Side-chain swaps in a minibinder against an Acidobacteriota DUF5655 domain-containing protein

Target sequence: MSHHIMNTNGHSVGEHFENREPVVKEIYKAIVRTAKKLGPVQQDPKKTSIHLVRKTAFAGIATRKTGLILTLKSDSDVVNKRIARREQASAHRWHLEIKLDAPNQVDQEIAAWLEKAYQLAG

Starting binder: SRRRLARRLYRAMRRYLRRRYGRRAAYELDDAADLAADIDSPDDKLAFLRNFSRRYPRFYRRYFA

Backbone model:
């Protein structure tokens, strides 16, 4: 099972930005910089997304041509205009998808959601 | 058992995605499941699959509606 999903050694952070506008990497850097203020963060590039990991993954980043989708763990069903999709992952966990297309969108609200996700992963 | 059901549904969904939407869609399921890797119970795994399948209405209606 596990071997069919990933070769984590075969993927890089950099490959996720191939054929993407330069702003996409700047958004990602802003997310990582914000997350690292909370404590240790490992960047785990997968086939279709980059996971940010504390003890477990707390965020996923899927790049697109002109922006990216940030997915955050939450312990509640958050209704907010910036959340493009909400998926319940289990009885007490939601995954919240936020679309970002500029680095200044990584603001205080995103930082608060990142902090909540980071705490759930530890 | 519910654990066996969860594994069967995961495989069915992955096969459906690969055949209908290509390998990248199947990899997106795998990456999403990995993001949820702290989910241990069979009921939580079934809930994950049910909710992820809402992205694919025909699969959702066949297996979860």
């Amino acid at each position: 099972m596990s071997h069919h999903i990933m070769n984590t050694n075969g993927h890089s952070v950099g490959e996720h930005f191939e054929n993407r506008e330069p702003v996409v990497k700047e958004i990602y850097k802003a997310i990582v910089r914000t997350a690292k203020k909370l404590g240790p963060v490992q960047q785990d590039p997968k086939k279709t997304s980059i996971h940010l990991v504390r003890k477990t993954a707390f965020a996923g980043i899927a790049t697109r041509k002109t922006g990216l989708i940030l997915t955050l763990k939450s312990d509640s069903d958050v209704v907010n205009k910036r959340i493009a999709r909400r998926e319940q992952a289990s009885a007490h966990r939601w995954h919240l998808e936020i679309k970002l297309d500029a680095p200044n969108q990584v603001d205080q609200e995103i930082a608060a959601w990142l902090e909540k996700a980071y705490q759930l992963a530890g | 058992s519910r654990r066996r059901l969860a594994r069967r549904l995961y495989r069915a969904m992955r096969r459906y995605l690969r055949r209908r939407y290509g390998r990248r869609a199947a990899y997106e399921l795998d990456d999403a499941a990995d993001l949820a890797a702290d989910i241990d119970s069979p009921d939580d795994k079934l809930a994950f699959l049910r909710n992820f399948s809402r992205r694919y209405p025909r699969f959702y209606r066949r297996y979860f509606a």

The site combined a strand surface on the target, including H51, A59, T71, K73, E87 through S90 and H95, with neighbouring loops, notably K46 through S49. Binder helix 2 lay against that loop and reached onto the strands, while helix 3 ran along target residues R85 to A91. Every structure and binding outcome here was computed, and none was measured. Each trial made one swap in the parent, meaning the best design so far.

Trial 1, Y10→F in binder helix 1, left the prediction about level. Neither ring kept a steady contact with the target, so removing the hydroxyl probably took nothing from the interface. The starting design remained the parent.

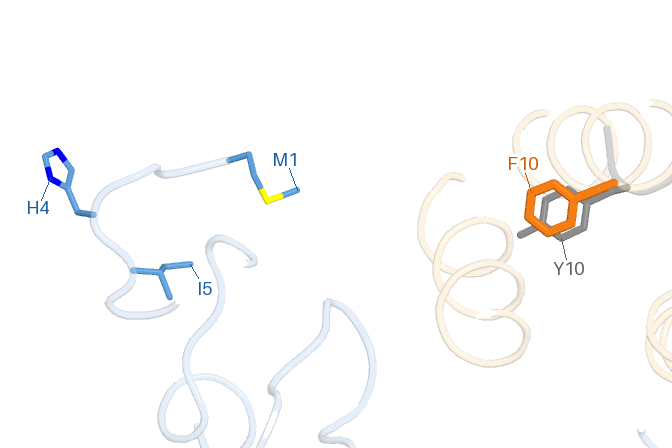
Y10→F with target M1, H4 and I5, showing the old side chain in gray, the new one in orange and target residues in blue. Only one of the repeated predictions is pictured each time, with dashes for its possible hydrogen bonds; the text follows the consensus of the predictions, so the two can differ.

Trial 2 was D31→G in helix 2, and it came out behind in the prediction. The aspartate had rested against target K46 and hydrogen bonded to both the backbone and side chain of T48. With glycine, the binder could not be placed reliably. Losing a carboxylate that gripped the loop is a likely cause, though glycine may also have loosened the helix.

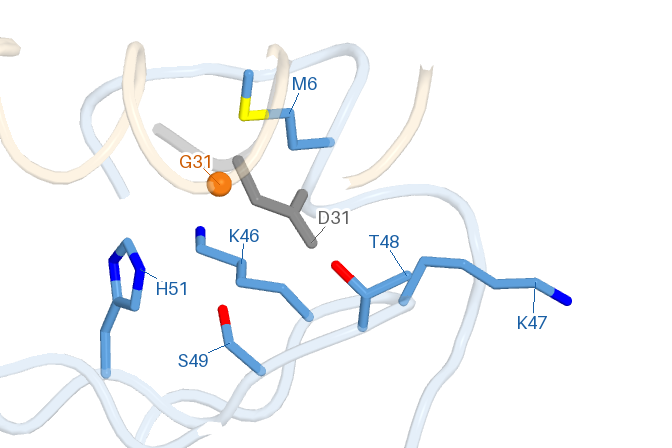
D31→G beside target K46, K47, T48, S49 and H51.

Y27→T, also in helix 2, gave a poorer predicted binder in trial 3. Tyrosine had lain against target K47 and hydrogen bonded to it, whereas the variant's binding position was uncertain. Threonine is short and β-branched, so it may have both failed to reach the lysine and suited the helix less well.

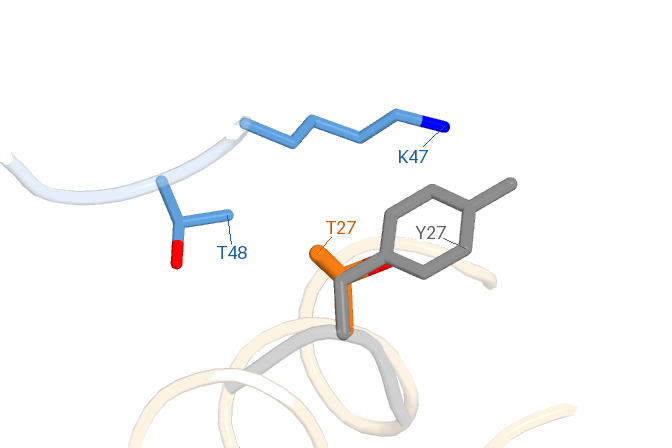
Y27→T with target K47 and T48.

In trial 4, L35→D had a large negative predicted effect. This helix 2 leucine had nestled among target A57, A59, T71, K73 and H95, with its backbone hydrogen bonded to K73. No dependable arrangement emerged for the variant. Methyl groups and a lysine's hydrocarbon stem make good neighbours for leucine, and burying a carboxylate among them would probably be costly despite the nearby positive charge.

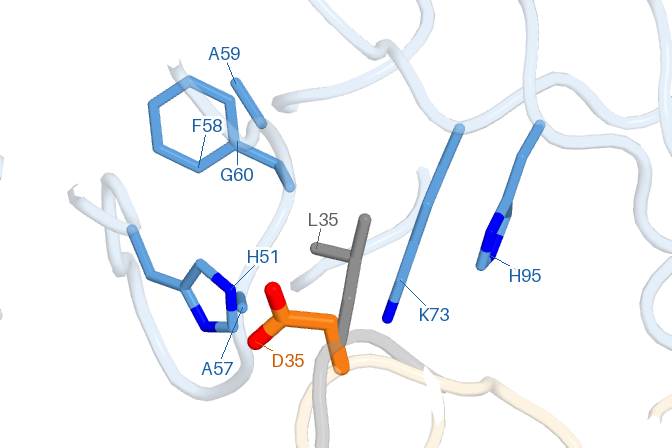
L35→D laid onto the parent's pose, among target residues including A57, A59, K73 and H95.

Trial 5, R24→A in helix 2, fell behind in the prediction. Arginine had leaned on target T48 while sitting near the like charge of target R20. Alanine only grazed T48, although binder Y27 picked up a contact there. Any relief from repulsion apparently did not repay the loss of the long side chain.

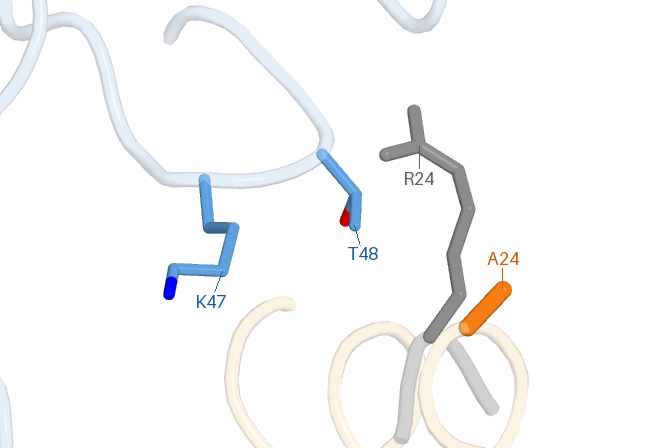
R24→A near target K47 and T48.

Trial 6 put A47→L into helix 3 and produced a far better predicted binder. Alanine had hardly reached target Q88 and A89, while leucine packed against Q88 and S90. Elsewhere, binder D31 gained hydrogen bonds to the target K47 backbone and, through its own backbone, to H51, and binder N51 stopped packing against Q88. The larger side chain plausibly filled a gap over the strand and helped seat both helices. This design became the parent.

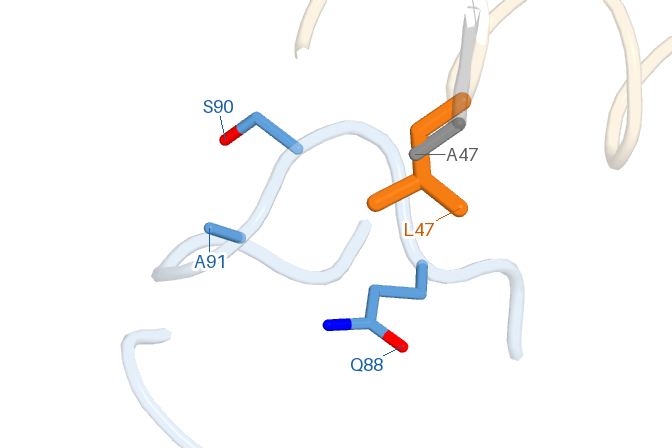
A47→L with target Q88, S90 and A91.

F52→M in helix 3 came out far behind in the prediction in trial 7. Both side chains merely brushed target E87, and the backbone hydrogen bond from binder D31 to target H51 disappeared. Those contacts hardly explain so large a drop. The ring may have supported the binder's own fold.

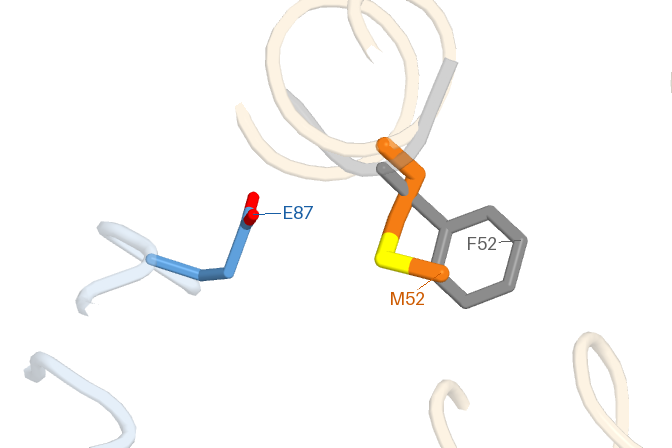
F52→M next to target E87.

For trial 8, A36→L in helix 2, the predicted effect was strongly negative. Leucine pressed against target A89 and H95, which alanine had only skimmed. Binder D31 traded its bond to the target K47 backbone for bonds to S49, binder D38 gained a salt bridge to target R93, and binder F48 lost contact with A89. The extra bulk may have shifted an already snug interface, so new contacts need not mean a better fit.

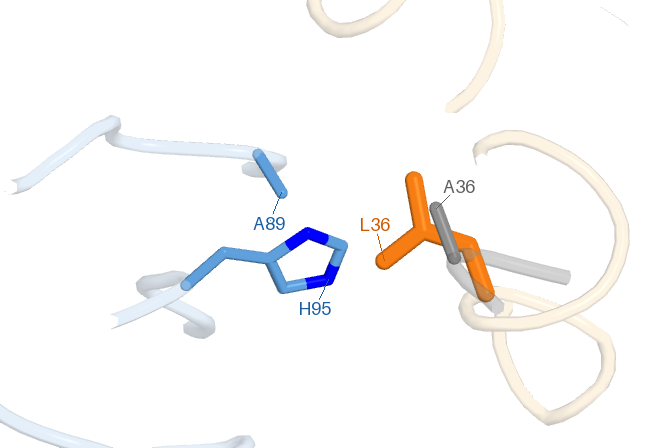
A36→L with target A89 and H95.

Trial 9, D38→G in the loop between helices 2 and 3, made no real difference to the prediction. Packing against target T56 and a salt bridge to K73 both went, as did binder L35's contact with target A57. Salt bridges open to water often contribute little, which may have been the case here.

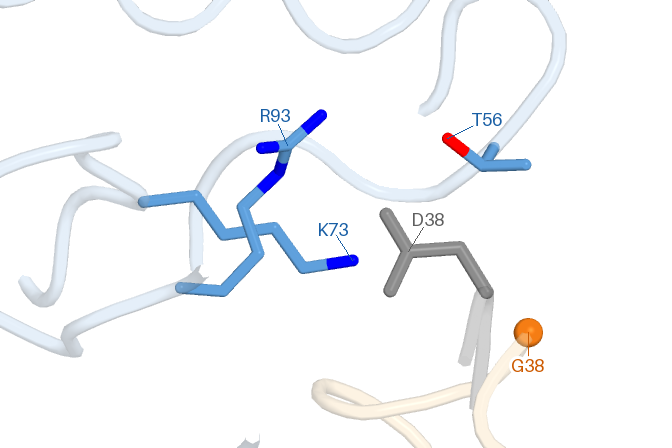
D38→G near target T56, K73 and R93.

Trial 10 made the swap D44→L in binder helix 3, giving a much poorer predicted binder. Aspartate had touched target S90 and hydrogen bonded to the A91 backbone. Leucine touched both residues but could not make that bond, and binder L47 lost its contact with target Q88. This spot seemed to need a polar anchor more than added hydrophobic surface.

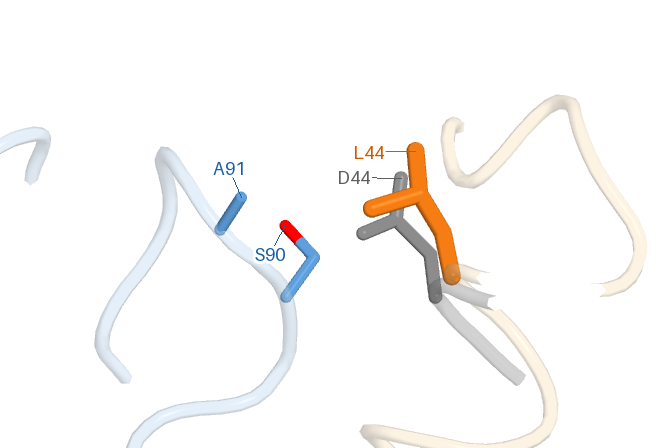
Binder D44→L beside target S90 and A91.

Trial 11 repeated L35→D on the parent carrying L47, and again it finished far behind in the prediction. Leucine's neighbours now also included target H51, and with aspartate the complex was once more uncertain. The added packing in helix 3 evidently could not compensate.

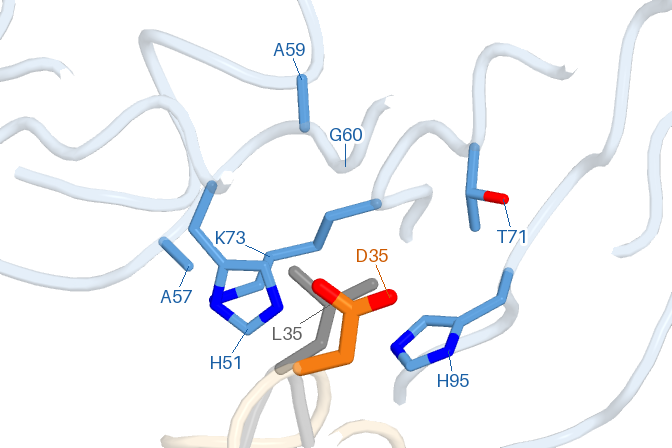
L35→D among target residues including H51, A57, A59, T71, K73 and H95.

The predicted effect of F48→A in helix 3, trial 12, was large and negative. Phenylalanine had sat against target A89. Alanine kept that contact and even added a hydrogen bond between the two backbones, so the contacts do not account for the result. As with F52, the ring may have braced the binder internally.

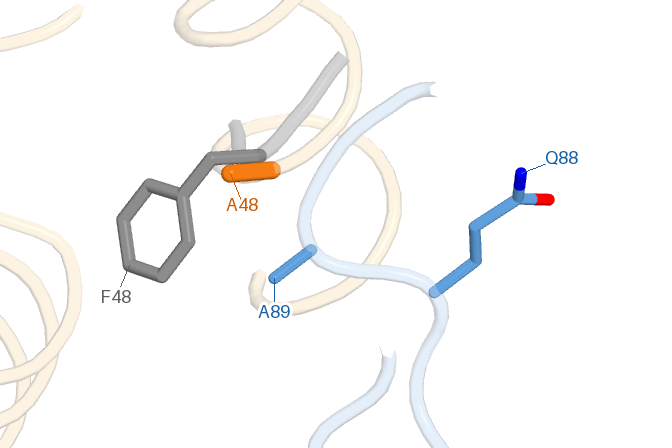
F48→A with target Q88 and A89.

Trial 13, Y27→D, came out level with the parent in the prediction. Aspartate still packed against target K47 and added a salt bridge to it. Taken with the threonine result, this suggests that engaging the lysine mattered, and that either a ring or an opposite charge could do it. Y27 stayed.

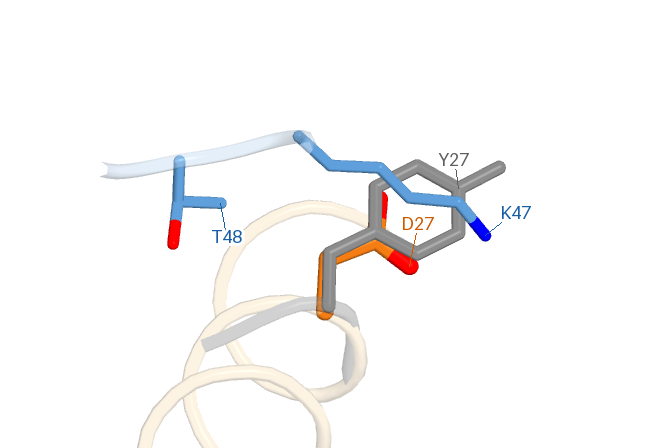
Y27→D beside target K47 and T48.

In trial 14, D34→E in helix 2 was about neutral in the prediction. Both acids formed a salt bridge with target K46, touched H51 and sat near the like charge of target D44. Glutamate lacked the hydrogen bond to H51, but keeping the charge pair was apparently enough.

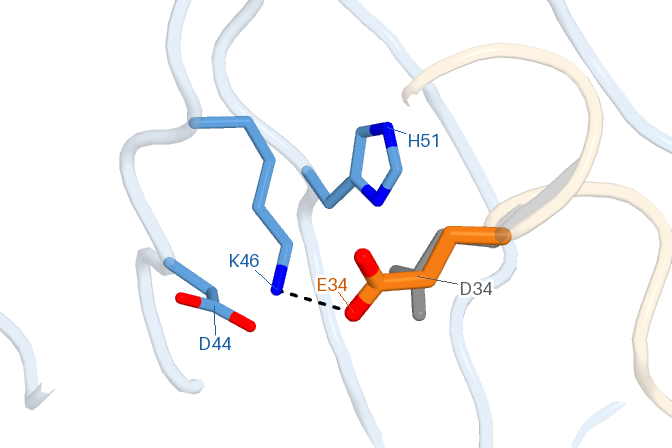
D34→E with target D44, K46 and H51.

Trial 15, D38→Q, gave a predicted binder much like the parent. Glutamine made no lasting target contact, giving up T56 and K73, and binder I39 came away from target S90. As with glycine, the aspartate's contacts looked dispensable.

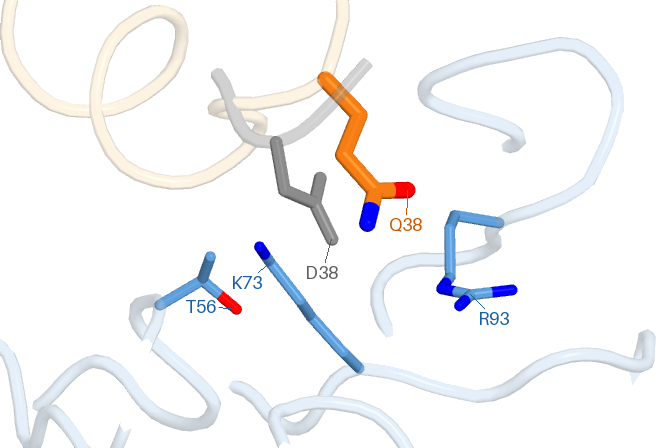
D38→Q near target T56, K73 and R93.

Trial 16, I39→A in the same binder loop, came out ahead in the prediction. Isoleucine had packed against target S90, and alanine scarcely met it. The contacts do not explain the gain, though a smaller side chain may have let the loop settle more easily. This became the parent, carrying both L47 and A39.

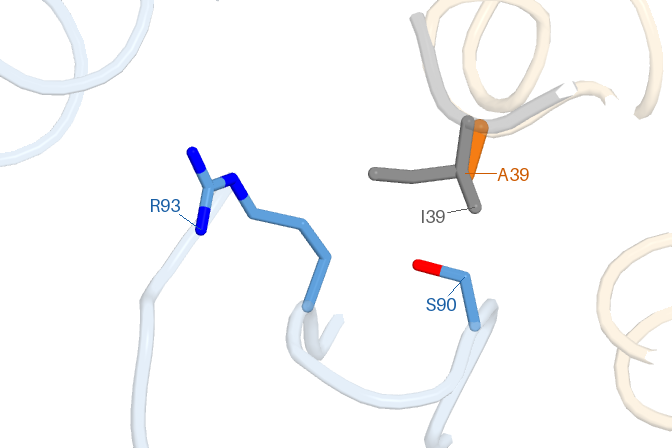
I39→A with target S90 and R93.

Trial 17 applied Y27→D to that parent, and predicted binding was essentially unchanged. Aspartate again kept the packing against target K47 and formed a salt bridge, but binder R14 now lay near that lysine, possibly offsetting some attraction. The swap was not kept.

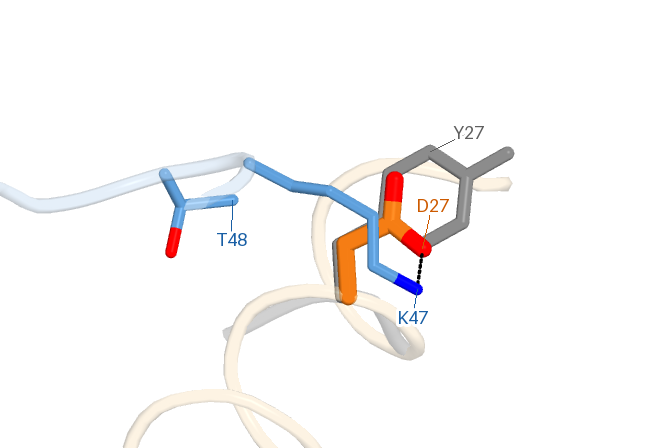
Y27→D in the parent carrying A39, with target K47 and T48.

The best design overall was I39→A/A47→L, a far better predicted binder than the start, with a confidently modelled interface.

Final sequence: SRRRLARRLYRAMRRYLRRRYGRRAAYELDDAADLAADADSPDDKLLFLRNFSRRYPRFYRRYFA

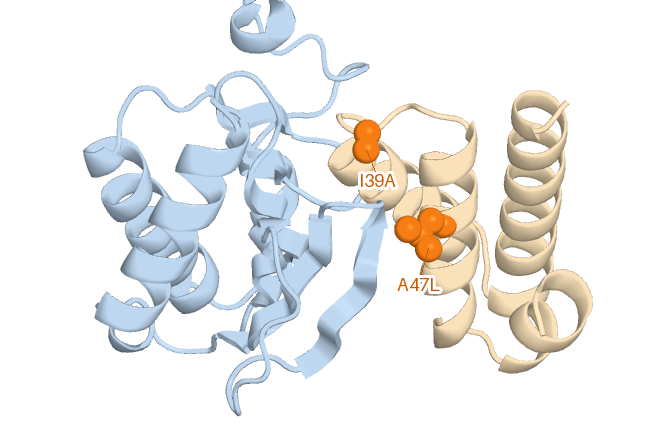
The final complex, with the target in pale blue, the binder in pale orange and the I39→A/A47→L side chains as orange spheres.

For this target, the predictions favor hydrophobic contacts flanked by polar anchors. They favor leucine at binder position 35, against target A57, T71, K73 and H95, and leucine at 47, over target Q88 and S90. The anchors are binder D31, bonded to the target loop at K47 and T48, and binder D44, bonded to the target A91 backbone. They also favor keeping binder R24 against target T48 and the rings of binder F48 and F52, although the role of those rings is unclear. Tyrosine or aspartate serves at binder 27, and either acid at 34, each facing a target lysine. In the binder loop, position 38 tolerates change and 39 does better with alanine than isoleucine.

The predictions argue against a carboxylate at binder 35, extra bulk at 36, a hydrophobic replacement at 44, threonine at 27, and stripping down the side chains at 24, 31, 48 or 52.